Recognition of a lactococcin 972 family bacteriocin by an antibody Fv

The target was a lactococcin 972 family bacteriocin from the Terrabacteria group.

Target sequence: MGLSLVAVCIPTSANAEEVGGWSENEGNYLNPNVVLPRATVKHTGKRETKNISGTTNSRAHGWTTWQGVRHYTTAQMERYYTGKVVTTSGRKYGTSGTEAISPWFKPAYGEDTAAARTYYGR

Starting Fv, numbered sequentially along each chain: VH: QVQLQQSGTELKKPGASVKISCKATGYTDTDYNIEWIKQRPGHGLEWIGEIQPRSGITNYNENFKGKATFTANTSSNTVYMQLSSLTSEDSAVYYCARFDDDENGLYWGQGTLVTVSA VL: DIVMTQSQKFMSTSVGDRVSVTCKASQNVFDSLAWYQEKPGQSPKTLIYSAKKRFSGVPDRFTGSASGTDFTLTITNVQSEDLAEYFCQQALIAPLTFGGGTKLEIK

Computed backbone of the complex, before any changes:
Amino acid sequence: MGLSLVAVCIPTSANAEEVGGWSENEGNYLNPNVVLPRATVKHTGKRETKNISGTTNSRAHGWTTWQGVRHYTTAQMERYYTGKVVTTSGRKYGTSGTEAISPWFKPAYGEDTAAARTYYGR
Amino acid sequence: QVQLQQSGTELKKPGASVKISCKATGYTDTDYNIEWIKQRPGHGLEWIGEIQPRSGITNYNENFKGKATFTANTSSNTVYMQLSSLTSEDSAVYYCARFDDDENGLYWGQGTLVTVSA
Amino acid sequence: DIVMTQSQKFMSTSVGDRVSVTCKASQNVFDSLAWYQEKPGQSPKTLIYSAKKRFSGVPDRFTGSASGTDFTLTITNVQSEDLAEYFCQQALIAPLTFGGGTKLEIK
């Protein structure tokens, strides 16, 4: 019945919020212990680059379609080794389609870039 | 702080249409969704639907399909709702609203009164 | 559709009192519930989101609580400026739906 389905319907508290995400290394993923039919939600994440004033700037861009379910998409740039957020879209909410675009991250002279990541949840 | 500025009061005859604008100020991005809500005295609040301005993705309450149509002009940070084939049942205050990114609560526009009378 | 029911259409109270506005969802909405305040002549403003979390700038005399599908907005130390209509709203599944409202009068 709900045996292999540990699909915890959203409890009244926090860990039911984020469902999954995208990263360059993993592609799309579901968070541990989240069980959803893949066909009920579609998520796409992407790194975008642009030369601004002679410097390569990067941002994260995400899209989620989850028909009739109120959800969010978040797009952000994070430090590779610490995961510290350097730019974020915040949570962009909707009931069918959502899109999130982080601010451009401009590395300082000699600074390494950051990872593009996207997240979605309820 | 985000502000949503709506177009002004509309007086219309039955059978006409009306187009209400909702312009976001304080932000220039268009990756948020705009909700539309109808308020009639004695009938409470009804969610009409939402639009994602950048993608054009919409979600309409079934009760408003064929009545309401959402469009967007992202270069002006403005969304629109058109109401067609107006009847007296369409007389109401119409709000646009958006969710806050951090606190998941709505910021509401000031409302647009539409009056439909012969 | 999820029906949100506010059974108390009108309530009357006095400055300094404690009052509770109730709202019941027709099915589980978890914590996806908001409370709005609409003062005369003004558009609605968010008081509570996620059932219990106070929106920025809202006084701490406003609190939200939940038990199953029953939700409560409690106002302590009621002030004259709390004269308003209060609405609940579920934000879990479209169509997003509102309670019928509770008008609070202050004596």

All structures and outcomes described here were predicted by computation, and none was measured.

The first trial made the mutation N104D in CDR-H3. The starting design had no reliable pose, so no contacts could be assigned to VH Asn104. Carrying N104D, the Fv was predicted to bind more strongly, and it became the parent, the best design so far and the basis for further mutations. Asp104 formed a salt bridge with target Arg70 and packed against target Tyr93, suggesting that the added charge helped anchor the loop.

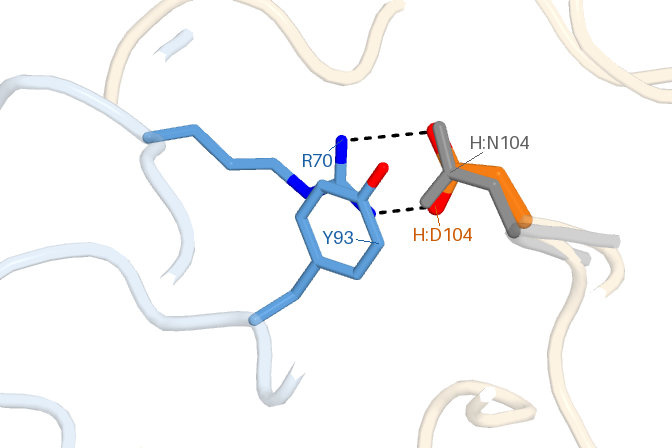
VH N104D with target Arg70 and Tyr93, showing the old side chain in gray, the new one in orange and the target residues in blue. In every panel, a dashed line is a polar contact in that particular model; a bond that most other predictions lack is treated as absent in the text.

The second trial combined VL S32T and A94H. Ser32, in CDR-L1, had hydrogen-bonded to target Asn15. Ala94, in CDR-L3, had lain against target Gly68 and Thr95, sharing a backbone hydrogen bond with the glycine. With these mutations the modelled interaction was severely undermined, and no dependable pose remained. Histidine may have been too bulky for so close an approach, although threonine could also have been responsible.

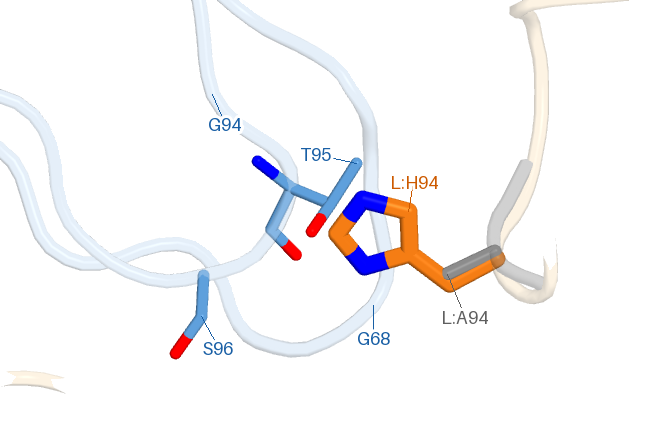
VL A94H, overlaid on the parent's pose, with target Gly68 and Thr95.

Next came VH D31K in CDR-H1. Asp31 had formed a salt bridge with target Lys92, packed on Ala100 and Ile101, and hydrogen-bonded to the Ile101 backbone. The change hurt predicted binding badly and left the pose uncertain. A long, positive side chain beside Lys92 was probably repelled.

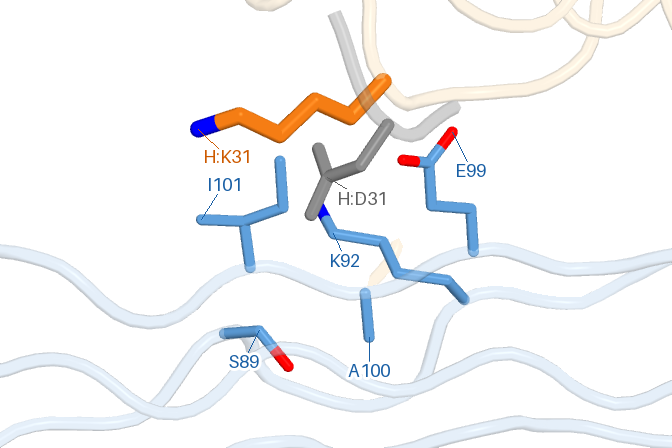
VH D31K with target Lys92, Ala100 and Ile101.

The fourth trial made VL I93L in CDR-L3, where isoleucine had rested on target Val69. This variant was predicted to be a stronger binder and became the parent. Leucine also rested on Val69, so the contacts did not explain the gain.

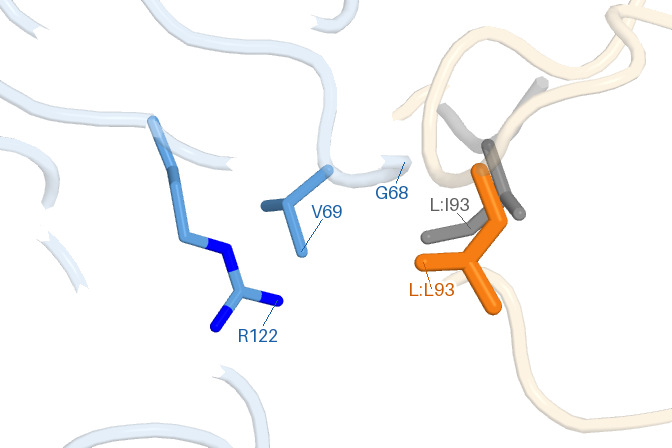
VL I93L with target Gly68, Val69 and Arg122.

The fifth trial paired VH D29N and I57T. Asp29, in CDR-H1, had formed a salt bridge with target Lys92, and Ile57, in CDR-H2, had packed on target Gly97. The prediction for the pair was worse binding. Asn29 only grazed Lys92, Thr57 scarcely reached target Ser96, and VH Asp31 lost its packing on target Ala100 and Ile101. The missing charge pair was a plausible cause, but the mutations were not tested separately.

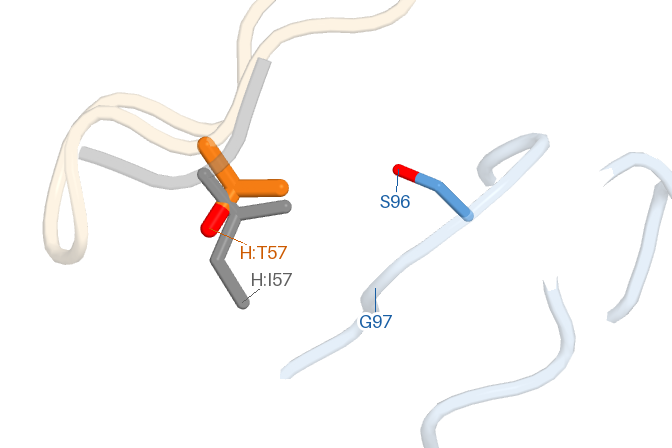
VH I57T with target Ser96 and Gly97.

The sixth trial introduced VH E50H and VL L92D. Glu50, in CDR-H2, had packed on target Gly94 and Thr95, hydrogen-bonding to both the side chain and backbone of the threonine. Leu92, in CDR-L3, had shared a backbone hydrogen bond with target Arg70. Carrying both mutations, the Fv was expected to bind far more weakly than the parent, and it could not be placed reliably. Histidine perhaps failed to reproduce the carboxylate's hydrogen bonds, though Asp92 may have contributed.

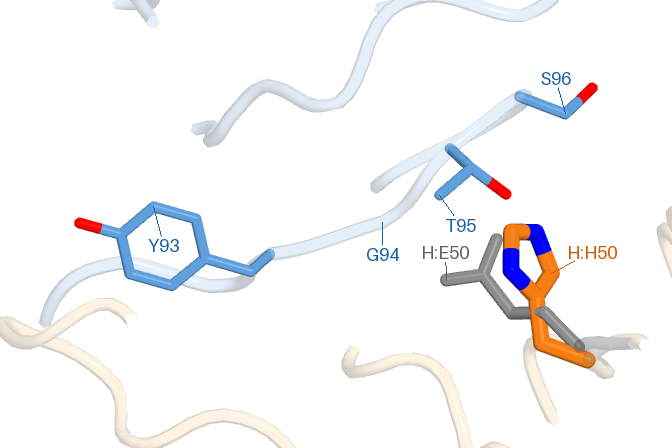
VH E50H, overlaid on the parent's pose, with target Gly94, Thr95 and Ser96.

VL L92W and A94L followed, replacing the residues whose backbones had bonded to target Arg70 and Gly68, respectively. These mutations greatly undermined the computed interaction, leaving no trustworthy pose. Both added bulk where the two backbones met, so crowding was a reasonable explanation.

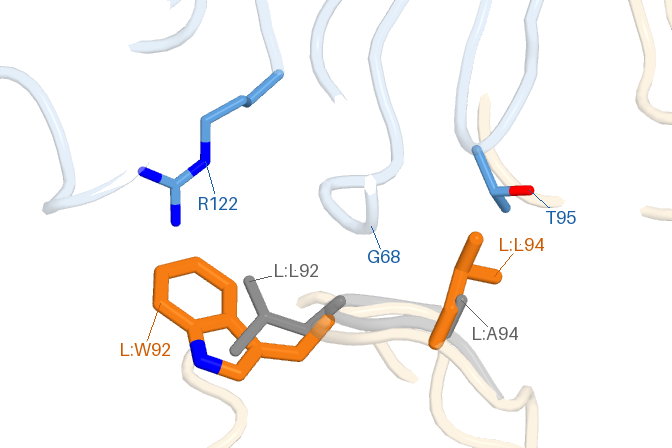
VL L92W and A94L, overlaid on the parent's pose, with target Gly68, Thr95 and Arg122.

The eighth trial combined VH D31S and I57N. Asp31 had engaged target Lys92, Ala100 and Ile101, while Ile57 had touched Gly97. The change helped predicted binding, and both mutations were carried forward. Ser31 kept only the packing on Lys92, and Asn57 hydrogen-bonded to target Ser96. VH Asp104 also gained packing on target Arg70, and VL Asp31 on target Ala14. The salt bridge at VH position 31 thus appeared dispensable, although neither mutation alone could be credited.

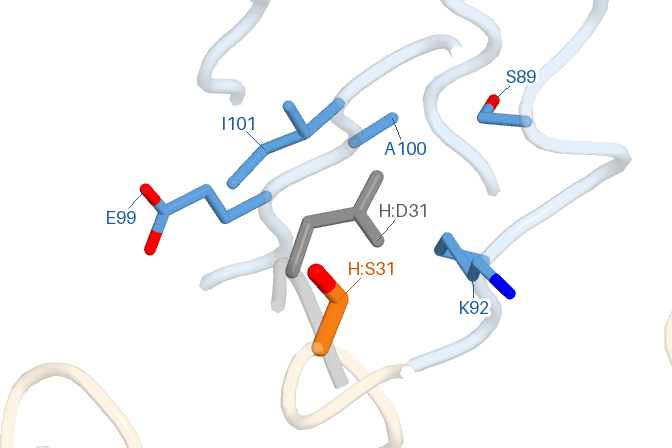
VH D31S with target Lys92, Ala100 and Ile101.

The ninth trial made VL F30E in CDR-L1, where phenylalanine had packed on target Ile10. The variant was predicted to bind about as well as the parent, which was retained. Glu30 formed a salt bridge with target Arg122, while VH Asn59 lost a hydrogen bond to target Gln67. The new charge pair may simply have offset the lost contacts.

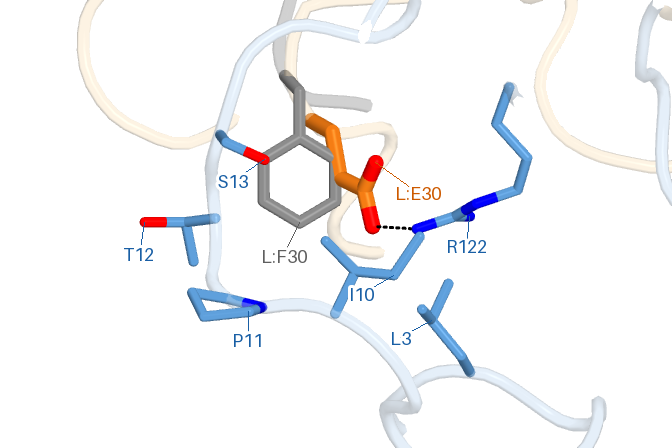
VL F30E with target Ile10 and Arg122.

The tenth trial made VH D101R in CDR-H3. Asp101 had lain against target Gly90 and formed a salt bridge with Lys92. The computed verdict was far weaker binding. Arg101 packed on target Ser89 and Gly90 and made a backbone hydrogen bond with Arg91, and VH Ser31 gained contacts with target Lys92 and Glu99. However, the salt bridge disappeared, along with contacts from VH Gln52, Asn57 and Asp104. Reversing the charge beside Lys92 probably outweighed the gains.

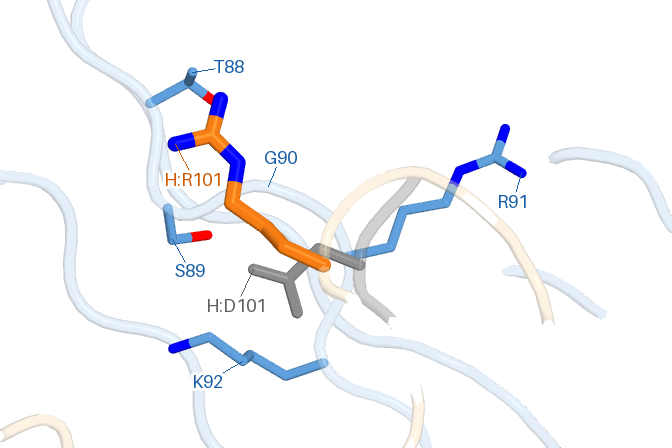
VH D101R with target Ser89, Gly90, Arg91 and Lys92.

VH E50N was then tried with VL L93N. Glu50 had held target Gly94 and Thr95, and in this parent Leu93 had touched target Leu3, Val6 and Val69. Carrying the two asparagines, the Fv was predicted to be a much weaker binder, with no convincing pose. Shortening and neutralizing the glutamate, or putting an amide among nonpolar residues, could each have accounted for this.

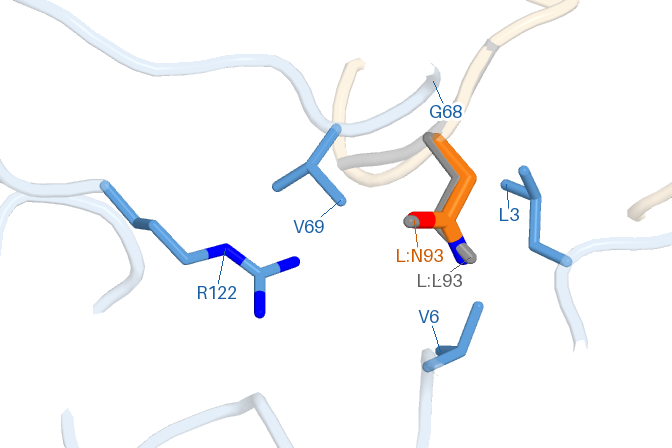
VL L93N, overlaid on the parent's pose, with target Leu3, Val6 and Val69.

The twelfth trial joined VH S31T and E50V. Ser31 had packed on target Lys92, and Glu50 had hydrogen-bonded to Thr95. The mutations sharply undermined the modelled interaction. The Fv adopted a different pose, with Val50 against target Val35 and Pro37 and Thr31 lacking a steady partner. Valine's side chain cannot form hydrogen bonds, and the result fitted a need for Glu50, although that residue was never changed alone.

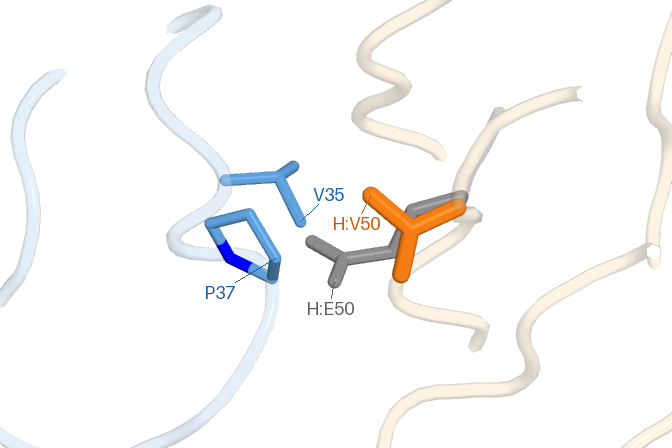
VH E50V with target Val35 and Pro37, the parent being overlaid on the variant's pose.

The thirteenth trial combined VH Q52L with VL F30E. Gln52, in CDR-H2, had packed on target Gly97 and Thr98, and Phe30 on target Ile10. The change helped predicted binding and supplied a new parent. Leu52 packed on Thr98, while Glu30 paired with target Arg122 but lay near the like-charged Glu17. VH Asn33 and Glu50 gained hydrogen bonds to the backbone of target Tyr93 and Ser96, respectively, though VH Arg54 approached target Arg59. Because F30E alone had been neutral, Q52L probably drove the gain, alone or in concert with it, perhaps by seating the neighboring residues more closely.

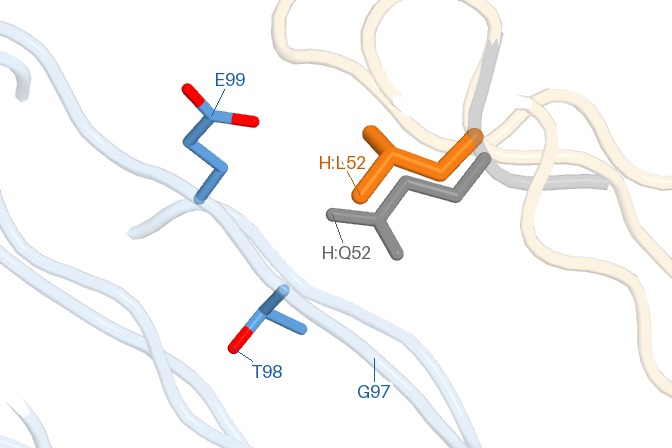
VH Q52L with target Gly97, Thr98 and Glu99.

The fourteenth trial made VH N57A, replacing the side chain that had hydrogen-bonded to target Ser96. The variant was predicted to be a weaker binder than the parent. Ala57 made no lasting contact, and VH Asp104 lost its packing on target Arg70. As with the earlier threonine, the shorter side chain apparently could not engage Ser96.

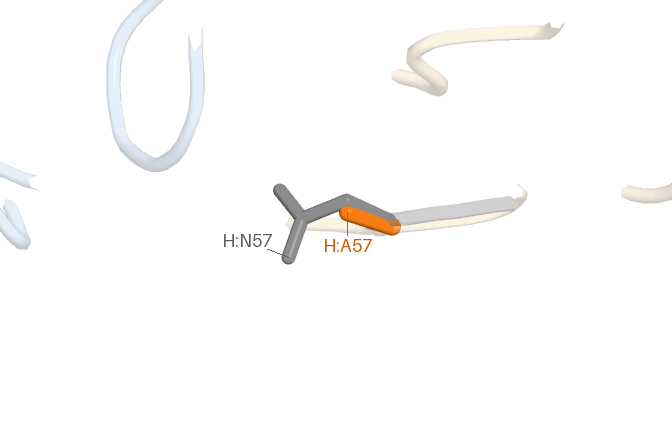
VH N57A, with the parent overlaid on the variant's pose and no target residue near enough to be drawn.

The best design was that of the thirteenth trial, carrying VH D31S, Q52L, I57N and N104D with VL F30E and I93L. Its interface was modelled with confidence, and it was predicted to bind far better than the starting Fv.

Final sequence: VH: QVQLQQSGTELKKPGASVKISCKATGYTDTSYNIEWIKQRPGHGLEWIGEILPRSGNTNYNENFKGKATFTANTSSNTVYMQLSSLTSEDSAVYYCARFDDDEDGLYWGQGTLVTVSA VL: DIVMTQSQKFMSTSVGDRVSVTCKASQNVEDSLAWYQEKPGQSPKTLIYSAKKRFSGVPDRFTGSASGTDFTLTITNVQSEDLAEYFCQQALLAPLTFGGGTKLEIK

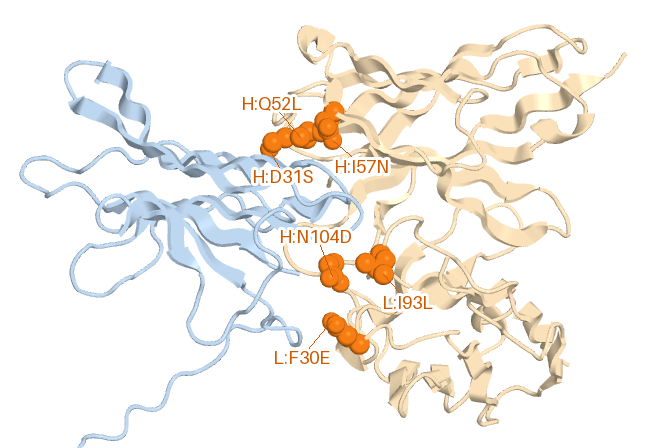
The final complex, with the target in pale blue, the Fv in pale orange and the side chains that differ from the start as orange spheres.

Overall, the predictions favored acidic side chains facing the target's basic residues: VH Asp104 at Arg70, and VH Asp29 and Asp101 at Lys92. Along the target's Gly94 to Thr98 segment, they favored hydrogen bonds from VH Glu50 and Asn57, with nonpolar packing from VH Leu52. In CDR-L3 they favored leucine at VL 93 against target Val69, and retention of VL Leu92 and Ala94, whose backbones bonded to the target. A small serine sufficed at VH 31, and VL 30 accepted either phenylalanine or glutamate. The clearest things to avoid were positive charge at VH 31 or 101 and loss of the amide at VH 57. Replacing VH Glu50, enlarging VL Ala94 and making VL 93 polar were also disfavored, though that evidence came only from paired mutations.